Substitutions in a nanobody designed against a Burkholderiaceae diguanylate cyclase

The target was a diguanylate cyclase from Burkholderiaceae, possibly a single domain of the protein. Enzymes of this class make the bacterial messenger cyclic di-GMP.

Target sequence: MIVLDVDGLKAVNDLRGHAAGDQLIRAAANMLQSTLRDGTDHVFRIGGDEFAVVIDAPTFNMERWVEDRAQSWRGEIRRIGFPEAGISWGTARFSEANGTIDGWVSLADQRMYTAKRTAAVHR

Starting nanobody (VHH) sequence: QVQLVESGGGLVQAGGSLRLSCAASGFTDRPLLMAWYRQAPGKEREWVAAILVVLDVTKYADSVKGRFTISRDNAKNTVYLQMNSLKPEDTAVYYCYVFGASRYWGQGTQVTVSA

In silico complex, binder last:
Amino acid sequence: MIVLDVDGLKAVNDLRGHAAGDQLIRAAANMLQSTLRDGTDHVFRIGGDEFAVVIDAPTFNMERWVEDRAQSWRGEIRRIGFPEAGISWGTARFSEANGTIDGWVSLADQRMYTAKRTAAVHR
Amino acid sequence: QVQLVESGGGLVQAGGSLRLSCAASGFTDRPLLMAWYRQAPGKEREWVAAILVVLDVTKYADSVKGRFTISRDNAKNTVYLQMNSLKPEDTAVYYCYVFGASRYWGQGTQVTVSA
């Protein structure tokens, strides 16, 4: 499971309008969906700037998968003039979660939140 | 032992409505995701709707957006699919799917939409 957050969305909406913010969110959604198995893996928009990705029996490294996509998205966002926007994420496997579904979701969310706080400190 | 039992299928005229139910029993923990899939004769099974149970967030295939609504009864591990404005192309066997610690499929319920 992967939880992601688009950093700086409020600032983009405030400076450039909601159409620009929608473009960032759509770019993130498209980036996540582009290599997932249709009908097996799912991308959910869980908030205005947050996504959850459910990967059923992944045959690939989820951390590397999301990192590669985040770099592509950052490249696109920088190219179109929003270099201050970012993306933060956390990953978790069910085996790390002490056998509970709630623990699985919470671990991914906490890792995403920790990454978001670290990025904010360095900006 | 985990079991999924679909019900509510049947024959309906185009423009009509049906409500599918999937009763899930034998689970020791709540699922991560519950979904509906469908398979028409001679076609591959396709995803229809999903709910991320822990966060109560829904997602739909483009072909059913605005017509179908997935919902659940949190206390009973039951998922529903409300199907409105049915079209002949919605004719298929509808399967319940539950994902969590393991994967489970229901036996399917037939939905037939006549022109």
């Amino acid at each position: 499971m992967i939880v992601l957050d688009v950093d700086g969305l409020k600032a983009v909406n405030d400076l450039r309008g909601h159409a620009a913010g929608d473009q960032l969110i759509r770019a993130a959604a498209n980036m996540l969906q582009s290599t997932l198995r249709d009908g097996t893996d799912h991308v959910f928009r869980i908030g205005g700037d947050e996504f959850a990705v459910v990967i059923d029996a992944p045959t690939f490294n989820m951390e590397r998968w999301v990192e590669d996509r985040a770099q592509s998205w950052r490249g696109e966002i920088r190219r179109i003039g929003f270099p201050e926007a970012g993306i933060s994420w956390g990953t978790a496997r069910f085996s790390e979660a002490n056998g509970t579904i709630d623990g699985w979701v919470s671990l991914a969310d906490q890792r995403m939140y920790t990454a978001k706080r670290t990025a904010a400190v360095h900006r | 032992q985990v079991q999924l039992v679909e019900s509510g299928g049947g024959l309906v005229q185009a423009g009509g409505s049906l409500r599918l139910s999937c009763a899930a029993s034998g689970f020791t923990d709540r699922p991560l995701l519950m979904a509906w899939y469908r398979q028409a004769p001679g076609k591959e099974r396709e995803w229809v709707a999903a709910i991320l149970v822990v966060l109560d967030v829904t997602k739909y295939a483009d072909s059913v957006k605005g017509r179908f609504t997935i919902s659940r009864d949190n206390a009973k591990n039951t998922v529903y699919l409300q199907m409105n404005s049915l079209k002949p192309e919605d004719t298929a066997v509808y399967y319940c799917y539950v994902f969590g610690a393991s994967r489970y499929w229901g036996q399917g319920t037939q939905v037939t939409v006549s022109a």

The site spanned strand residues of the target, including H42, F44 and V54, helical residues, including I101, D102, W104 and V105, and loop residues such as T40, I46 and D56. Numbering is sequential along each chain and follows no antibody scheme. All structures and binding effects described here were computed with a model, not measured. Each step altered the incumbent, the best design up to that point, and was compared with it.

Step 1 made the substitution R103->V in CDR3, where the arginine lay against target D56 and formed a salt bridge with it. The variant was predicted to bind more tightly and became the incumbent. The valine hardly reached D56, and binder Y97 lost its hydrogen bond to that residue too. These losses do not explain the gain, but suggest that the salt bridge was dispensable.

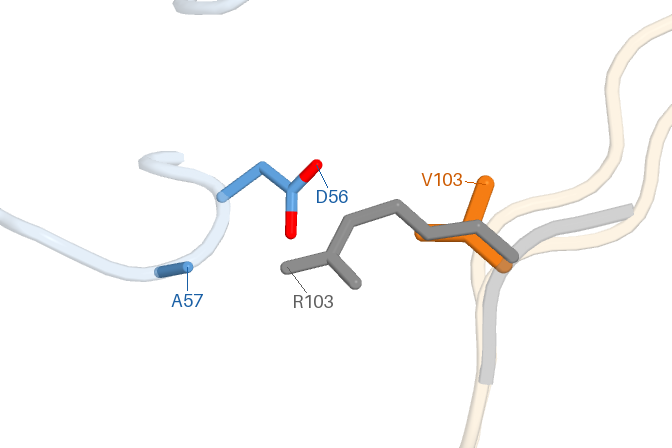
R103->V near target D56 and A57, with the old side chain in gray, the new one in orange and target residues in blue. Throughout, dashed lines are the polar contacts of just the one model drawn; the description keeps to bonds found in a majority of the models.

Step 2 introduced L55->I in CDR2, replacing a leucine that rested on target I46. Predicted binding was much weaker, and the variant could not be placed reliably on the target. Isoleucine is as hydrophobic as leucine but branches next to the backbone, so its shape was probably at fault.

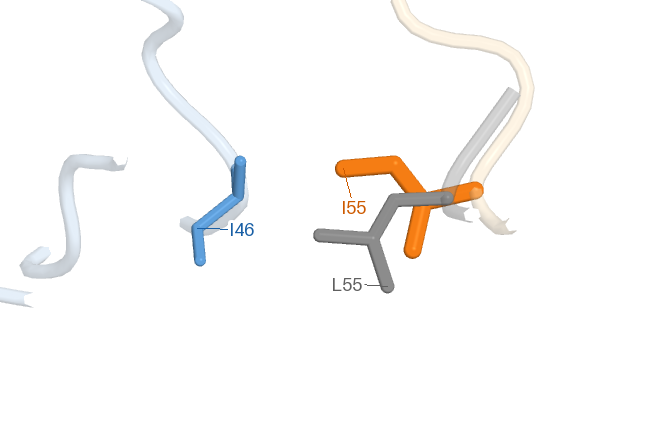
L55->I near target I46, with the variant superimposed on the earlier design's pose.

In step 3, V57->Y replaced a CDR2 valine that contacted target F44 and I46. This variant was predicted to bind far more weakly and had no dependable binding geometry. A bulky phenol ring may not have fitted against these two hydrophobic side chains.

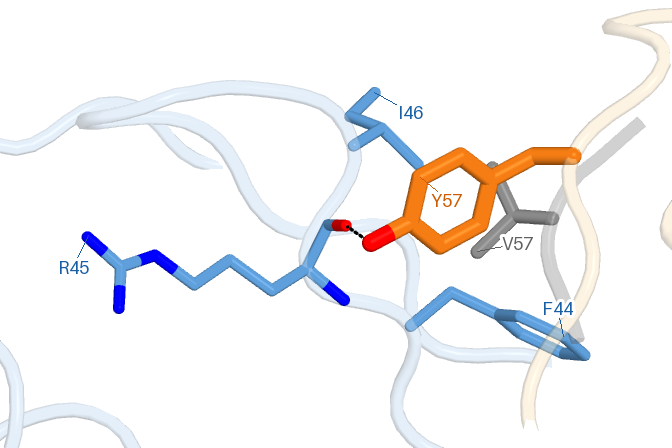
V57->Y with target F44, R45 and I46.

Step 4 combined R30->Y and L32->I in CDR1 with L52->F in CDR2. R30 had formed a salt bridge with target D102, L32 had sat against target V54, I101 and W104, and L52 had touched target F44. Predicted binding fell sharply, and the arrangement of the complex became uncertain. The lost charge or either reshaped hydrophobic contact could have been responsible.

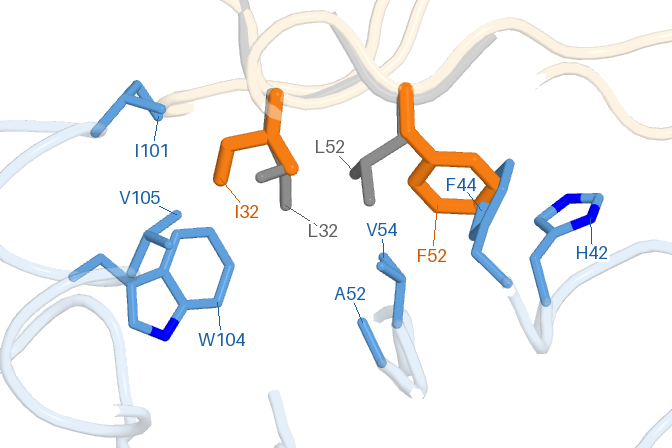
L32->I and L52->F among target H42, F44, A52, V54, I101, W104 and V105, with the variant overlaid on the earlier design's pose.

Step 5 tested L55->F, again at the leucine resting on target I46. The variant was predicted to bind much more tightly and became the incumbent. The phenylalanine kept the I46 contact and also reached target V105. Its longer, flat side chain probably spanned a hydrophobic patch that neither leucine nor isoleucine could cover.

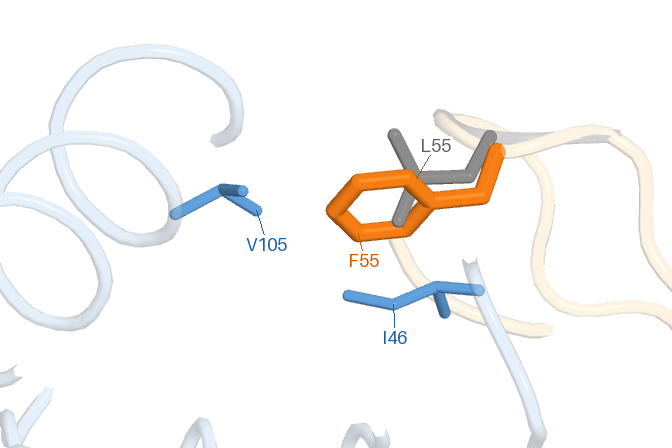
L55->F with target I46 and V105.

Step 6 brought together L33->I in CDR1 with L52->F and V57->L in CDR2. All three original residues touched target F44, with L33 also meeting target H42 and V54, and V57 meeting target I46. Predicted binding was far weaker, and no trustworthy complex emerged. Reshaping several side chains around one ring may have spoiled a close fit, although no single substitution could be blamed.

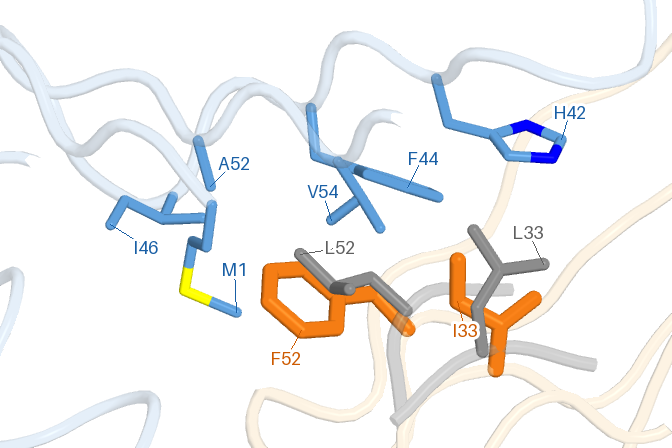
L33->I and L52->F with target M1, H42, F44, I46, A52 and V54.

In step 7, L52->Y alone replaced the leucine lying against target F44. The nanobody was predicted to bind much more weakly, and its position on the target was uncertain. Together with the two variants containing L52->F, this suggested that the position had too little room for an aromatic ring.

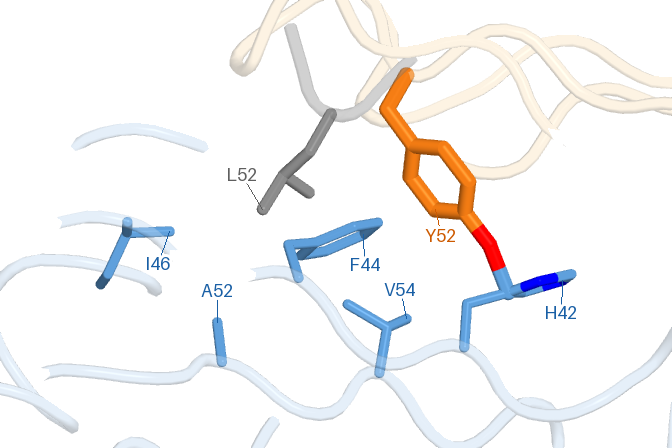
L52->Y with target H42, F44, I46, A52 and V54.

Step 8 made K59->M in CDR2, where the lysine lay along target F44. Predicted binding dropped steeply, even though the methionine kept that contact. The missing amino group was a plausible cause, since K59 had hydrogen-bonded to the backbone of target V43 in the starting design, although that bond was not evident in the incumbent.

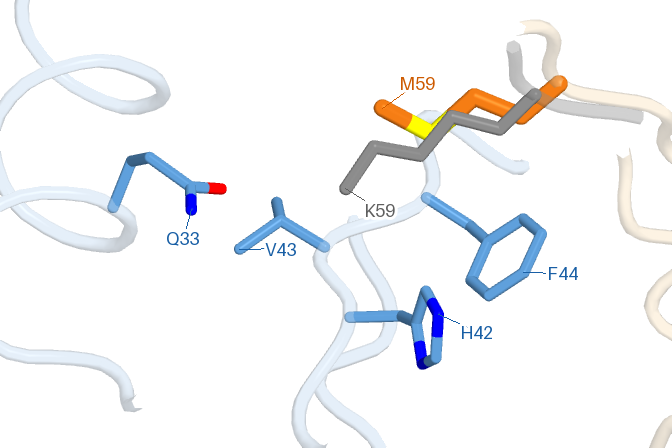
K59->M with target Q33, H42, V43 and F44.

Step 9 shortened a CDR2 residue that only grazed target F44, through I51->V. Predicted binding was essentially unchanged, and the substitution was not kept. The valine remained peripheral, which probably explains the tolerance. Binder K59 gained a hydrogen bond to target H42 and contacts with H42 and V43, with no evident benefit.

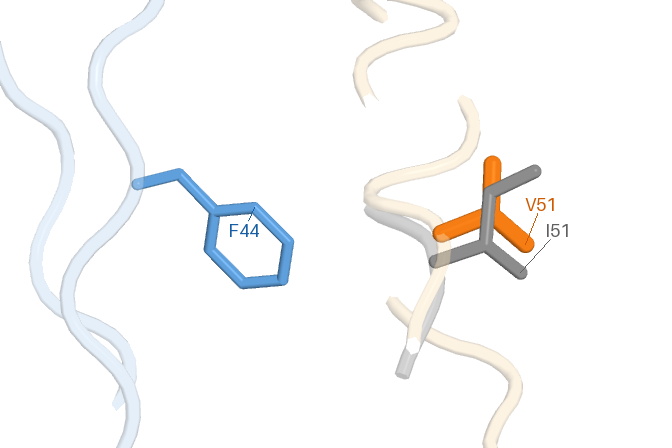
I51->V near target F44.

Step 10 combined A50->V in CDR2 with F99->M and V103->G in CDR3. A50 had touched target F44, F99 had lain against target V54, D56 and W104, and V103 had scarcely reached target D56. Predicted binding was stronger, and this variant became the incumbent. V50 contacted both H42 and F44, M99 kept the partners of the phenylalanine, and G103 stayed at the margin. Elsewhere in the binder, Y37 met target T40, K59 gained packing and a hydrogen bond with target H42, and L33 lost its H42 contact. Better filling around H42 may have helped, but the three substitutions were not tested separately.

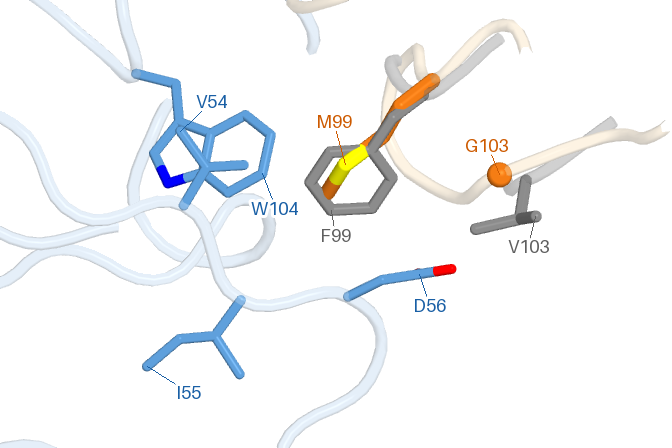
F99->M and V103->G with target V54, I55, D56 and W104.

Step 11 introduced L33->N, F55->Y and G100->P. L33 had contacted target F44 and V54, F55 had spanned target I46 and V105, and G100 in CDR3 had only brushed target I101 and W104. The variant was predicted to bind far more weakly and could not be positioned with confidence. Polar groups at two hydrophobic contacts, or a proline restricting the loop, could each have contributed.

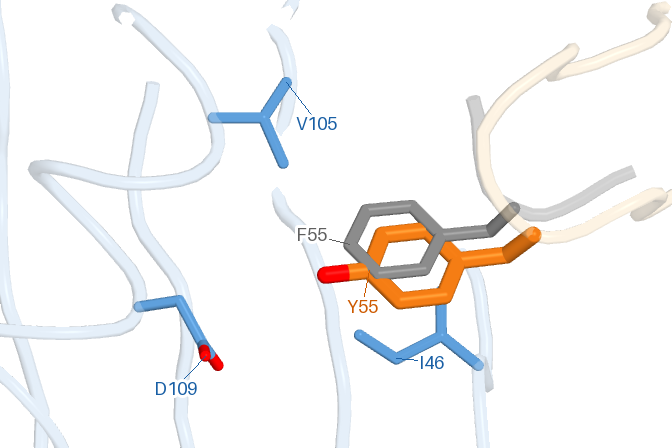
F55->Y near target I46, V105 and D109, with the variant superimposed on the earlier design's pose.

In step 12, Y97->H replaced a CDR3 tyrosine that, in this incumbent, touched target T40 and was again hydrogen-bonded to target D56. Predicted binding was weaker. The histidine preserved the hydrogen bond but lost T40, and binder M99 no longer contacted target W104. The larger ring therefore seemed to supply useful packing.

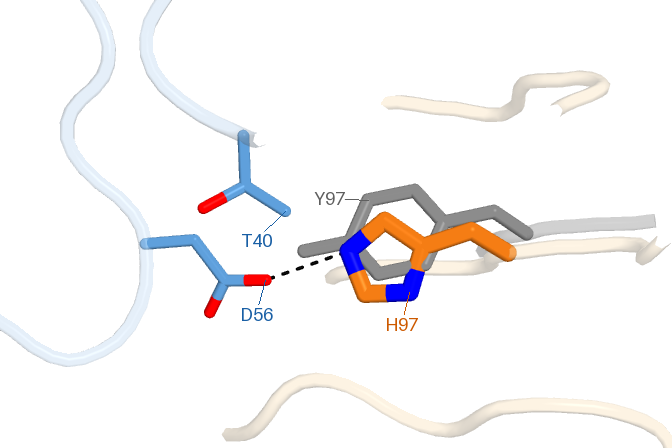
Y97->H with target T40 and D56.

Step 13 made V57->I at the valine contacting target F44 and I46. The variant was predicted to bind about as tightly as the incumbent and was not adopted. The isoleucine kept I46 but lost F44. The position apparently accepted a slightly larger side chain with the branching of valine, in contrast to tyrosine.

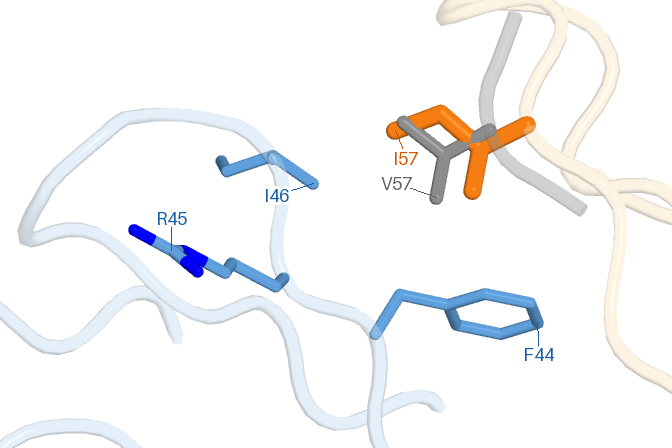
V57->I with target F44, R45 and I46.

Step 14 applied G100->F to the glycine at the edge of target I101 and W104. There was little change in predicted binding, and the incumbent stood. Despite its size, the phenylalanine made only marginal contact, so it probably buried little additional target surface.

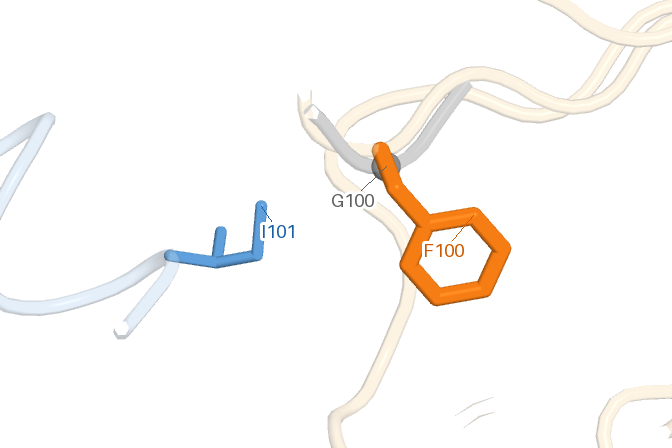
G100->F near target I101.

In step 15, P31->M replaced a CDR1 proline that hardly met target I101. Predicted binding stayed about level, and the proline was retained. The methionine was similarly peripheral, consistent with a minor role for this side chain. Binder R30 gained a contact with target I101, while binder Y37 lost its contact with target T40.

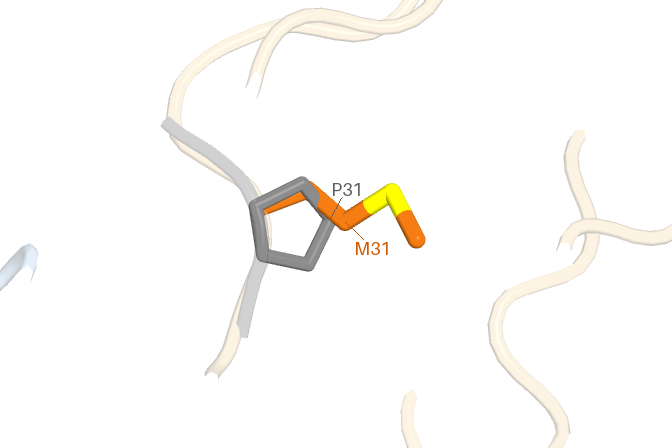
P31->M, with no target residue close enough to be drawn.

Step 16 combined D29->L in CDR1 with V50->M and K59->Y in CDR2. D29 had touched target I101 and hydrogen-bonded to its backbone. V50 and K59 had both contacted target H42 and F44, and K59 had also hydrogen-bonded to H42 and the V43 backbone. Predicted binding was much weaker, with no reliable placement of the nanobody. Lost hydrogen bonds and crowding near F44 were both plausible causes. The result agreed with step 8 in favoring lysine, but did not isolate it.

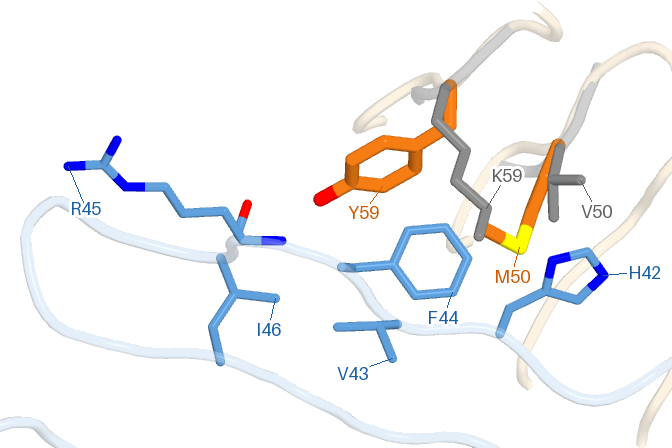
K59->Y and V50->M with target H42, V43, F44, R45 and I46, with the variant overlaid on the earlier design's pose.

The best design overall was the incumbent from step 10, which differed from the start by A50->V, L55->F, F99->M and R103->G. It was predicted to bind much more tightly than the starting nanobody, and its interface was modelled with confidence.

Final sequence: QVQLVESGGGLVQAGGSLRLSCAASGFTDRPLLMAWYRQAPGKEREWVAVILVVFDVTKYADSVKGRFTISRDNAKNTVYLQMNSLKPEDTAVYYCYVMGASGYWGQGTQVTVSA

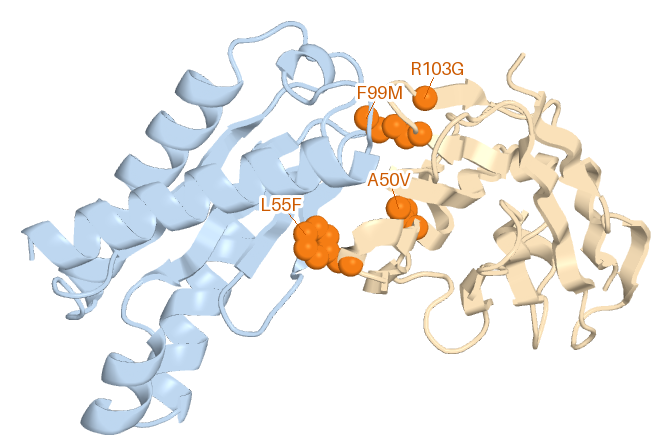
The final complex, with the target in pale blue, the binder in pale orange and side chains that differ from the start as orange spheres.

For this target, the predictions favored closely fitted hydrophobic side chains supported by polar contacts. Target F44 was surrounded by aliphatic residues at binder positions 33, 50, 52 and 57, with leucine preferred at 52 and valine or isoleucine at 57. The clearest single gain came from phenylalanine at binder position 55, spanning target I46 and V105. Binder L32 and M99 covered target V54 and W104. Lysine was favored at binder position 59, beside target H42, V43 and F44, and tyrosine at 97, beside target T40 and D56. Binder D29, R30 and Y37 supplied further polar contacts, though none was tested alone.

The predictions argued against aromatic rings at binder positions 52 and 57, isoleucine at 55, methionine at 59 and histidine at 97. They did not require a salt bridge from binder position 103 to target D56, and the single substitutions tried at peripheral positions 31, 51 and 100 offered no advantage.